# Fitting a nanobody to a mixed surface on Cas2

How can a protein cover hydrophobic side chains when charged ones lie right beside them? Burying hydrocarbon is generally favorable, but taking water away from a charge is costly unless a partner replaces it. This largely helical site on the CRISPR-associated endoribonuclease Cas2 from Porphyromonas poses that problem, mixing leucine and isoleucine with arginine, lysine and glutamate.

The binder is a nanobody, with binding loops CDR1, CDR2 and CDR3. Every structure and binding outcome here comes from computational prediction, not measurement.

Target sequence: MNDKKLLVAYDISSNRRRRKVARILEQCGIRINKSVFICSLRELTMDKLVEAVTSQTAKRDKVFFLPLCQHCYTAAWMSGHPTLPKSRRKRKSIVV

Starting nanobody: QVQLVETGGGLVQPGGSLRLSCTASGFTFEDYGMNWVRQAPGKGLEWLSGINGLILEAYYADSVKGRFTISRDNAKNTLYLQMNSLQPDDTAVYFCAKQRGKRFSYGDIDAFDIWGQGTQVTVSS

Predicted starting complex, target first:
């Protein structure tokens, strides 16, 4: 089973719209920065996530969706964050 | 108080249809994935279907794929299951269940923290 990782970053000025986008992203990922999430798309398609997020945005809002290959995800490095979800074989049940 | 109440069960003939409803209260409905699970007489729990809160992607067990349709109306705090082409082995108590965490997962019955009392569906000639 292939977990696809997706980096999602946004620049949304409205508190209301920003909160709604964050709530959507919390349902499939974790926040790693103020406006940045890493999402896991095991069964959820990228198209469905993009539709859900952009339906909450206005024309001036910017949202960036970057699919991460396994190599790129494994090589990622962060300063100041206590943990990144690791690509190692420690099990959890199904996570989106 | 957190509560789920199922309605819409009943007796139906083979090939028939029913629509189940589950009304939620006491929590922010759209933040959580919702699921349908059934228990046939003398059997264990069988997960049937799940749907995310805000993304609204639906997932189904193979046993019901193509016959059952899950949906939700977040404005009404209500979860639905449309059941078509019902057969006698669909006879069971049907439960709606709330996923414990906000991060969606499906098919993991152990991850459901709030359950309704269930509604009986009987498919018989």
């Amino acid at each position: 089973m292939n977990d696809k990782k997706l980096l999602v970053a946004y620049d949304i000025s409205s508190n209301r719209r920003r909160r709604k986008v964050a709530r959507i992203l919390e349902q499939c990922g974790i926040r790693i920065n103020k406006s940045v999430f890493i999402c896991s798309l095991r069964e959820l398609t990228m198209d469905k996530l993009v539709e859900a997020v952009t339906s909450q945005t206005a024309k001036r809002d910017k949202v960036f969706f970057l699919p991460l290959c396994q190599h790129c995800y494994t090589a990622a490095w962060m300063s100041g964050h206590p943990t990144l979800p690791k690509s190692r074989r420690k099990r959890k049940s199904i996570v989106v | 108080q957190v509560q789920l109440v199922e309605t819409g069960g009943g007796l139906v003939q083979p090939g028939g249809s029913l629509r189940l409803s589950c009304t939620a209260s006491g929590f922010t409905f759209e933040d959580y994935g919702m699921n349908w699970v059934r228990q046939a007489p003398g059997k264990g729990l069988e997960w049937l279907s799940g749907i995310n809160g805000l993304i609204l992607e639906a997932y189904y067990a193979d046993s019901v794929k193509g016959r059952f349709t899950i949906s939700r109306d977040n404005a009404k705090n209500t979860l639905y299951l449309q059941m078509n082409s019902l057969q006698p082995d669909d006879t069971a108590v049907y439960f709606c269940a709330k996923q414990r965490g906000k991060r969606f997962s499906y098919g993991d019955i152990d991850a459901f923290d709030i359950w309704g009392q269930g509604t009986q569906v009987t498919v018989s000639s």

Residues are numbered sequentially along each chain, not by an antibody scheme. All swaps are in the binder. Each candidate is compared with the parent sequence, the best design so far, which is initially the starting nanobody.

## Glutamate 57 to serine, phenylalanine 104 to tyrosine

Q: Glu57 in CDR2 rests against target Leu44 and Lys48, while Phe104 in CDR3 hydrogen-bonds to target Gln27, backbone to backbone. What happens when they become serine and tyrosine?

A: Predicted binding is about the same, and the parent sequence stays. Ser57 only grazes target Leu44, Tyr104 keeps the backbone bond, and binder Arg103 gains contact with target Ile30. Losses and gains may cancel.

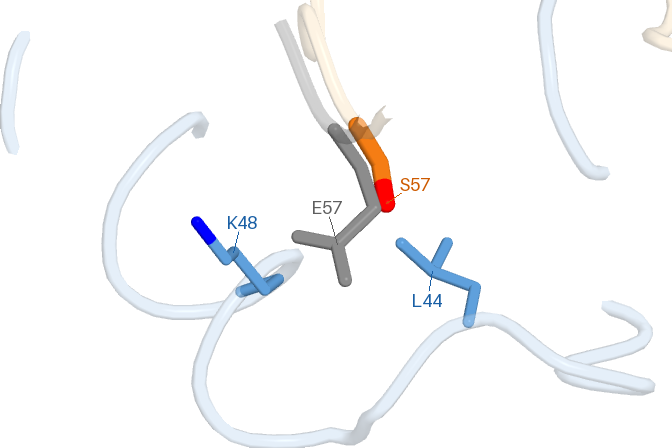
Glutamate 57 to serine, with the old side chain gray, the new one orange, and target Leu44 and Lys48 blue. Throughout, dashed lines are the polar contacts of just the one model drawn; some don't hold up in repeat predictions, and the text doesn't count them.

## Arginine 103 to serine, tyrosine 106 to histidine

Q: In CDR3, Arg103 lies against target Gln27 and Cys28, and Tyr106 touches and hydrogen-bonds to target Glu43. How do serine and histidine compare?

A: The pair is predicted to weaken binding. The candidate has no reliable modelled position, so its contacts are unknown. Smaller side chains may cover less surface, but neither swap can be blamed alone.

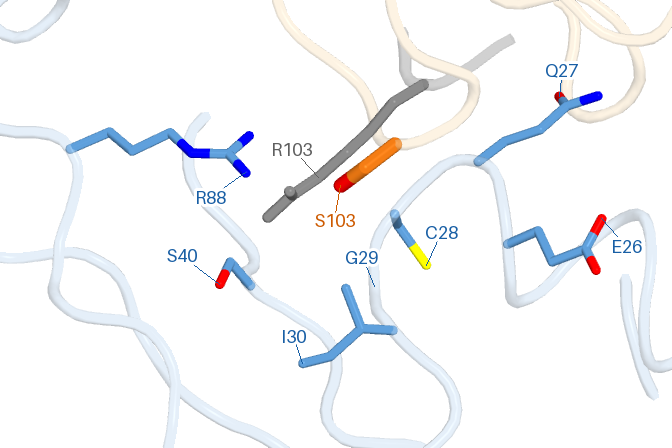
Arginine 103 to serine, near target Gln27, Cys28 and Ile30.

## Isoleucine 55 to glutamine

Q: Ile55 in CDR2 sits among target Ile24, Cys28, Leu44 and Lys48. What does glutamine do here?

A: This swap is computed to be unfavorable, and no dependable complex emerges. A polar amide probably suits this mostly hydrophobic patch poorly, giving up water without finding good hydrogen-bond partners.

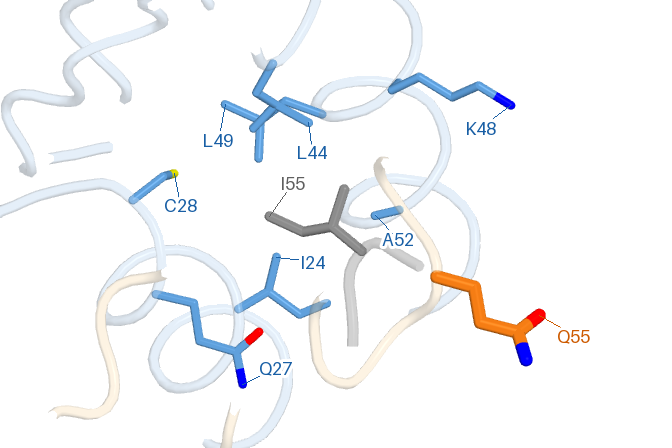
Isoleucine 55 to glutamine, overlaid on the parent's pose among target Ile24, Cys28, Leu44 and Lys48.

## Glycine 53 to lysine

Q: Gly53 in CDR2 lightly brushes target Gln27. What follows from putting lysine there?

A: The candidate is predicted to bind worse, and its placement is uncertain. The loop may need glycine's small size or backbone freedom, or the new charge may be repelled by target Arg23.

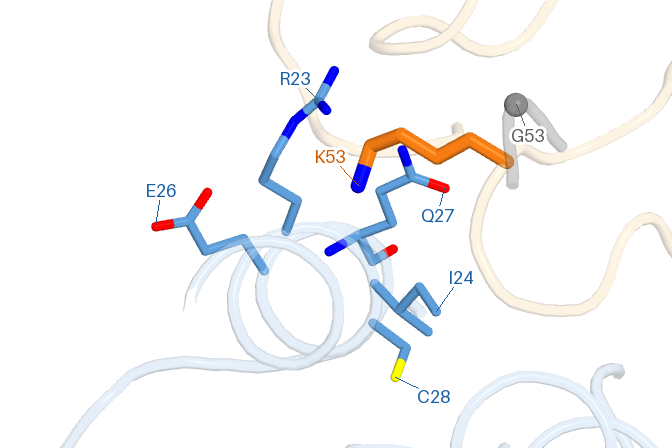
Glycine 53 to lysine, overlaid on the parent's pose near target Arg23, Glu26 and Gln27.

## Asparagine 52 to glutamine, glutamate 57 to tyrosine

Q: Asn52 in CDR2 just reaches target Gln27, and Glu57 leans on target Leu44 and Lys48. How does a candidate with glutamine and tyrosine at these positions fare?

A: The predicted effect is negative. Both replacements are larger and could crowd the loop, but no trustworthy arrangement is available to check, and their effects cannot be separated.

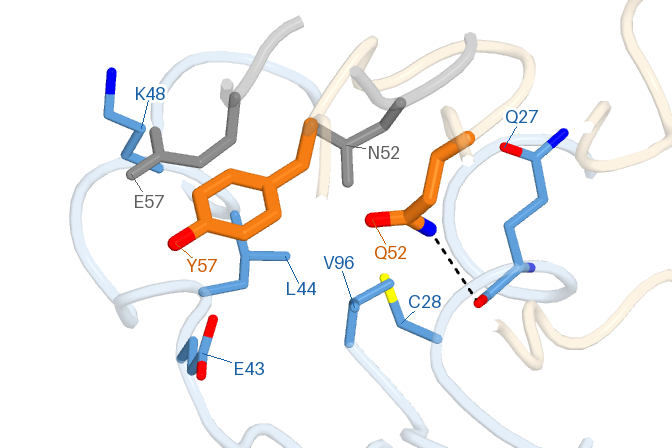
Asparagine 52 to glutamine and glutamate 57 to tyrosine, with target Gln27, Leu44 and Lys48.

## Lysine 102 to glutamine

Q: Lys102 in CDR3 has only glancing contact with target Glu26 and Gln27. What is the effect of neutral glutamine?

A: The modelled interface deteriorates, leaving the binder without a well-defined position. Charges attract without close packing, so lysine's pull toward target Glu26 may be what is lost.

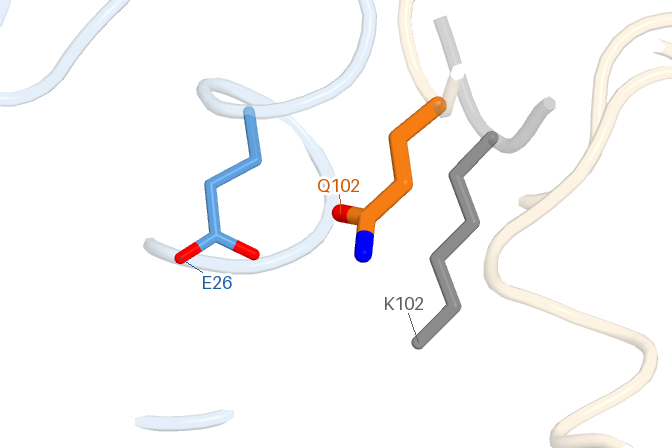
Lysine 102 to glutamine, beside target Glu26.

## Tyrosine 59 to asparagine

Q: Tyr59 in CDR2 lies against target Glu43 and hydrogen-bonds to the backbone of target Leu44. What changes with asparagine?

A: The computed effect is roughly neutral, and the swap is not kept. Asn59 scarcely meets target Glu43, while binder Tyr106 trades its hydrogen bond to that residue for one involving backbone. Tyrosine's contacts at position 59 seem dispensable in this parent sequence.

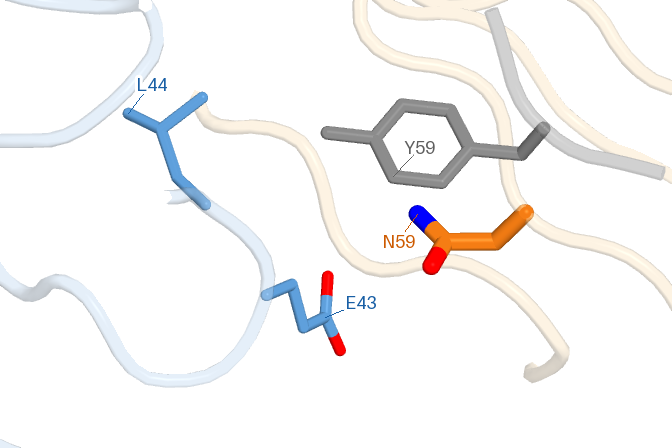
Tyrosine 59 to asparagine, beside target Glu43 and Leu44.

## Tyrosine 59 to isoleucine

Q: Suppose the same Tyr59, which engages target Glu43 and Leu44, becomes isoleucine. What then?

A: The swap is predicted to strengthen binding, and this candidate becomes the parent sequence. Ile59 still touches target Glu43 but loses the bond to Leu44. Binder Tyr106 gives up its hydrogen bond to target Glu43 and settles against target Arg42, a rearrangement that may account for the gain.

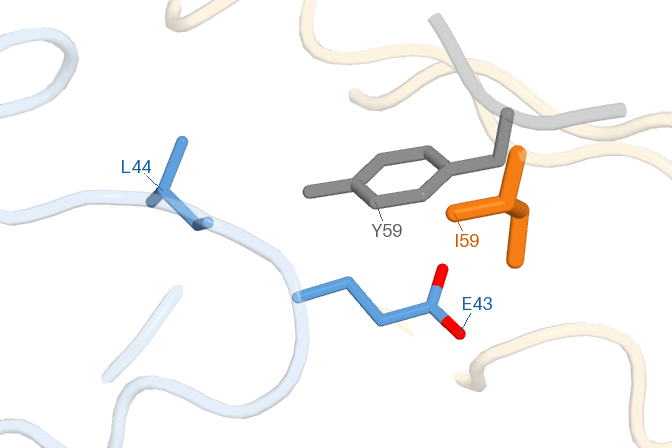
Tyrosine 59 to isoleucine, beside target Glu43 and Leu44.

## Tyrosine 106 to phenylalanine

Q: Tyr106 now rests on target Arg42. How does phenylalanine, the same ring without a hydroxyl, perform?

A: It is predicted to bind worse, with no reliable placement on the target. The hydroxyl appears to matter, although the parent's contacts do not show why.

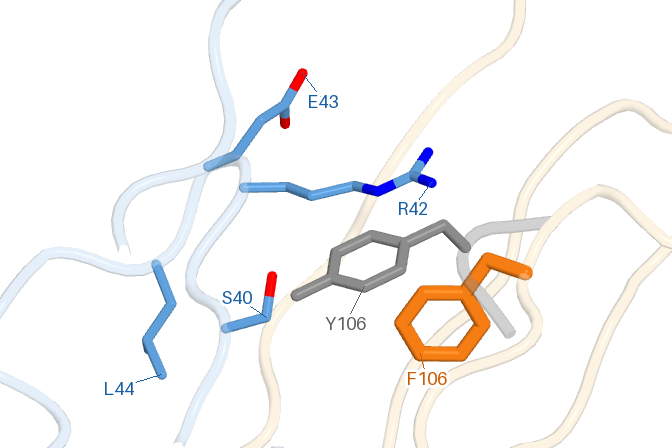
Tyrosine 106 to phenylalanine, near target Arg42 and Glu43.

## Asparagine 52 to methionine, aspartate 108 to glutamine

Q: Asn52 skims target Gln27, and Asp108 in CDR3 has no lasting target contact. What comes of swapping them for methionine and glutamine?

A: The modelled interface improves, and both swaps enter the parent sequence. Met52 likewise only skims target Gln27, and Gln108 makes no consistent contact. Target Lys48, however, gains a salt bridge with binder Glu57 and loses contact with binder Ile55. The benefit may be indirect, and neither swap can be credited alone.

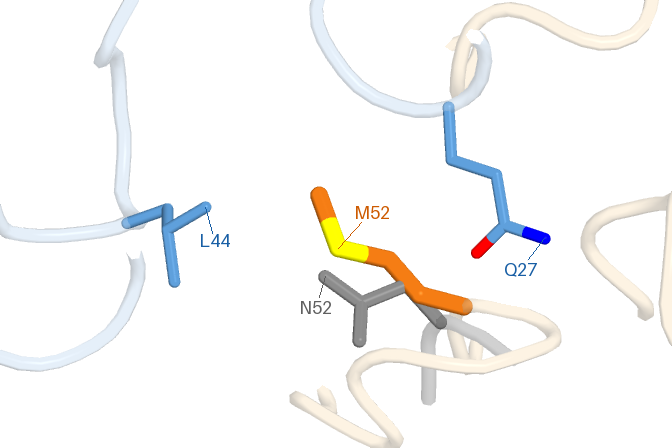
Asparagine 52 to methionine, with target Gln27 and Leu44.

## Leucine 54 to glutamine

Q: Leu54 in CDR2 nestles against target Arg23, Ile24 and Gln27, with a backbone hydrogen bond to the last. How does glutamine compare?

A: The predicted effect is negative. Gln54 keeps the other contacts but loses target Arg23. Leucine probably fits better against the hydrocarbon stretch of that arginine, since even charged side chains offer nonpolar surface.

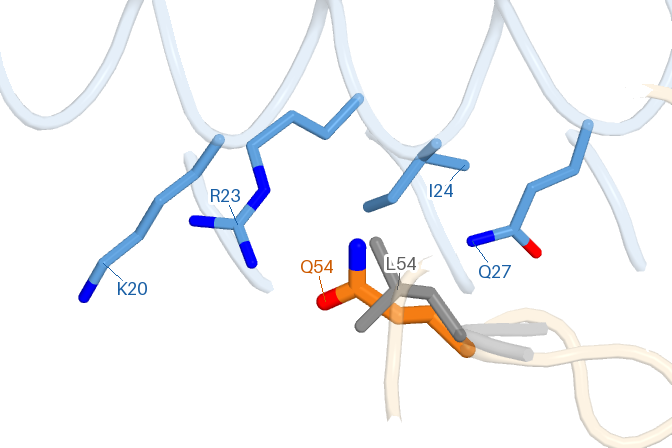
Leucine 54 to glutamine, with target Lys20, Arg23, Ile24 and Gln27.

## Aspartate 31 to isoleucine, tyrosine 106 to serine

Q: Asp31 in CDR1 forms a salt bridge with target Arg23, and Tyr106 contacts target Arg42. What do isoleucine and serine do in their places?

A: Together they are computed to be strongly unfavorable, and the binding geometry is unresolved. Removing a charge partner and an aromatic ring may loosen two loops at once, though each swap's share is unknown.

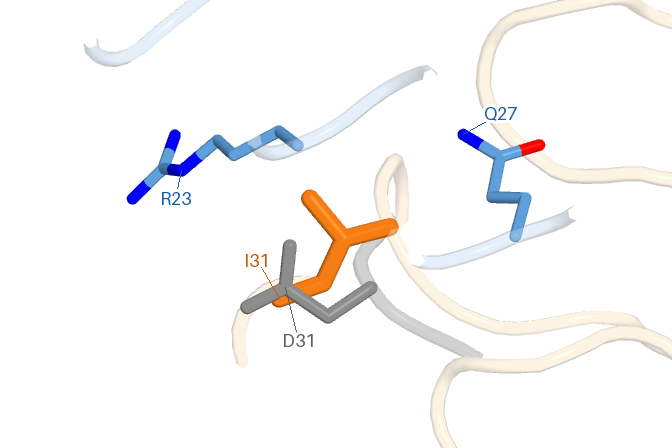
Aspartate 31 to isoleucine, near target Arg23 and Gln27.

## Tyrosine 106 to phenylalanine, alongside Met52 and Gln108

Q: Tyr106 still lies on target Arg42, but the parent sequence now carries Met52 and Gln108. How does phenylalanine fare in this setting?

A: Again it is predicted to weaken binding. Here Phe106 sits against target Glu43 instead of Arg42, suggesting that the hydroxyl helps position the ring.

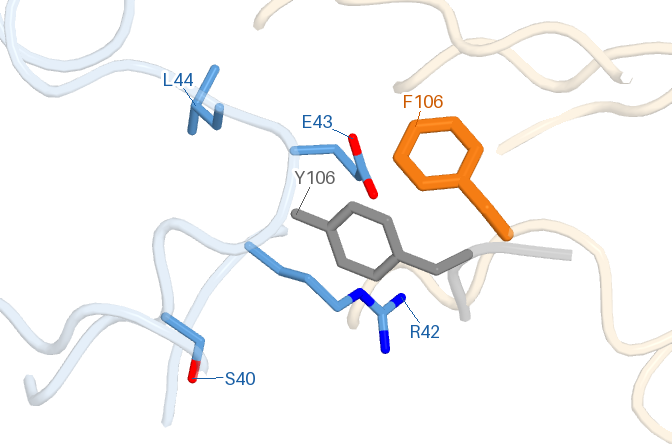
Tyrosine 106 to phenylalanine, with target Ser40, Arg42, Glu43 and Leu44.

## Tyrosine 106 to valine

Q: What if compact, branched valine replaces Tyr106 next to target Arg42?

A: The modelled interface deteriorates. Val106 also contacts target Glu43 rather than Arg42. Binder Arg103 gains a hydrogen bond to target Ser40 but approaches the like charge of target Lys5. Both the lost ring contact and that repulsion could contribute.

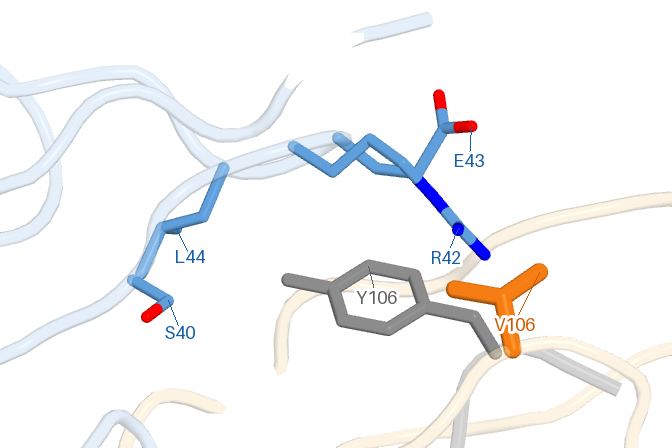
Tyrosine 106 to valine, near target Arg42 and Glu43.

## Isoleucine 59 to tyrosine

Q: Ile59 touches target Glu43. What does returning to tyrosine do, with binder Met52 and Gln108 present?

A: The swap is computed to be favorable and is carried into the parent sequence. Tyr59 keeps contact with target Glu43 and restores the hydrogen bond to the Leu44 backbone. Binder Lys102 gains a salt bridge with target Glu26, and a backbone hydrogen bond to target Gln27 passes from binder Gly53 to Ile55. Since the opposite swap is favored earlier, the preference here seems to depend on the rest of the binder.

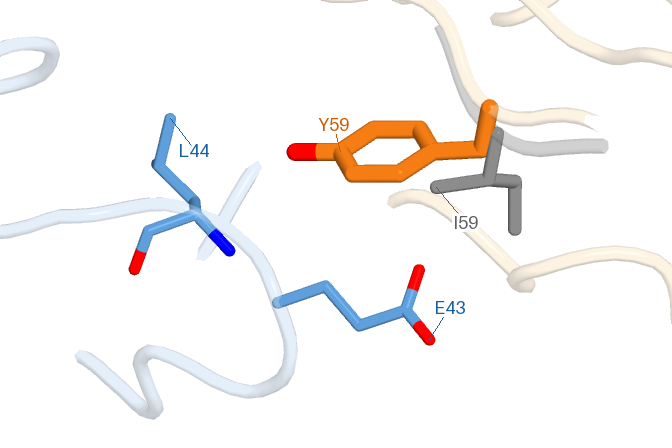
Isoleucine 59 to tyrosine, beside target Glu43 and Leu44.

## Glutamate 57 to aspartate

Q: Glu57 lies along target Leu44 and Lys48, forming a salt bridge with the lysine. What happens with aspartate, one carbon shorter?

A: This candidate is predicted to bind worse. Asp57 retains target Lys48, adds a salt bridge to target Arg42, and touches and hydrogen-bonds to target Thr45, but leaves Leu44. The contacts do not readily explain the result, though they caution that extra polar bonds need not help.

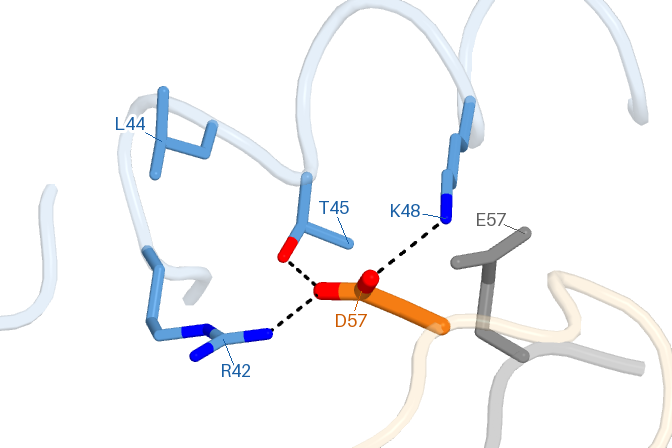
Glutamate 57 to aspartate, among target Arg42, Leu44, Thr45 and Lys48.

## Tyrosine 59 to valine

Q: Tyr59 meets target Glu43 and bonds to the backbone of target Leu44. How does valine compare?

A: The predicted effect is strongly negative. Val59 still touches target Glu43, but the bond to Leu44 disappears, as do binder Lys102's salt bridge and binder Ile55's backbone bond. Binder Asp31 gains a backbone hydrogen bond to target Gln27. Because asparagine and isoleucine forgo the Leu44 bond without penalty in an earlier parent sequence, the wider losses are the likelier cause.

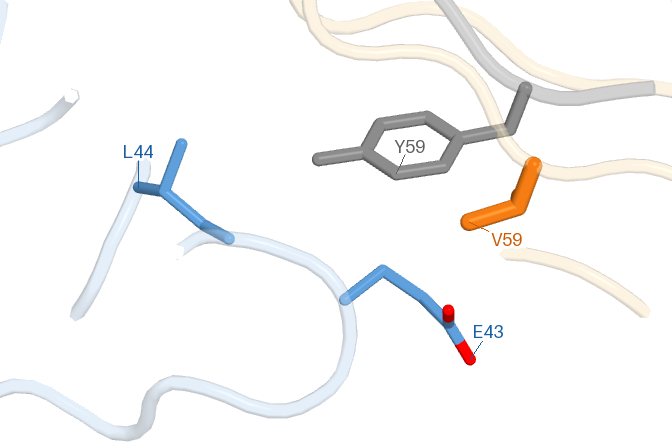
Tyrosine 59 to valine, beside target Glu43 and Leu44.

## What this target wants from a binder

The best design overall is the candidate made by swapping isoleucine 59 to tyrosine. It differs from the start only by asparagine 52 to methionine and aspartate 108 to glutamine, yet is predicted to bind far better. Its interface is modelled with moderate confidence.

Final sequence: QVQLVETGGGLVQPGGSLRLSCTASGFTFEDYGMNWVRQAPGKGLEWLSGIMGLILEAYYADSVKGRFTISRDNAKNTLYLQMNSLQPDDTAVYFCAKQRGKRFSYGQIDAFDIWGQGTQVTVSS

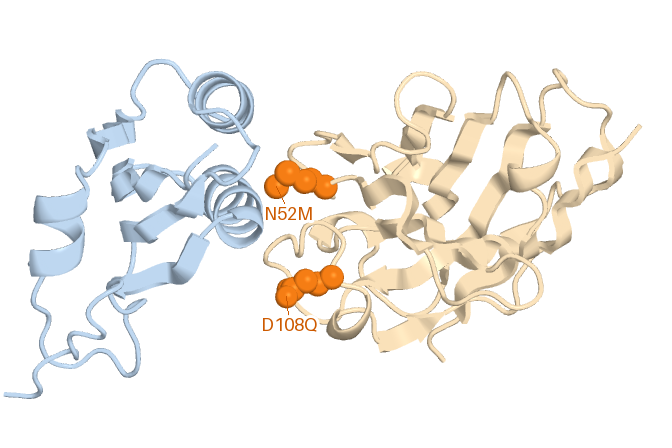
The final complex, with the target pale blue, the binder pale orange, and the changed side chains Met52 and Gln108 as orange spheres.

The predictions favor a hydrophobic center in CDR2, with Leu54 against target Lys20, Arg23, Ile24 and Gln27, and Ile55 against target Ile24, Leu44 and Ala52. Binder Met52, favored together with Gln108, now rests on target Gln27 and Leu44. Backbone hydrogen bonds tie binder Leu54, Ile55 and Phe104 to target Gln27.

Around that center, the models favor complementary charges: binder Glu30 and Asp31 for target Arg23, binder Glu57 for target Lys48, and binder Lys102 for target Glu26. Along the target loop from Arg42 to Leu44, they prefer tyrosine at binder position 106 and, in the final setting, at 59.

The predictions argue against glutamine at binder positions 54, 55 or 102, lysine at 53, aspartate at 57, valine at 59, and phenylalanine or valine at 106. They also suggest rechecking a side-chain preference whenever other parts of the binder change.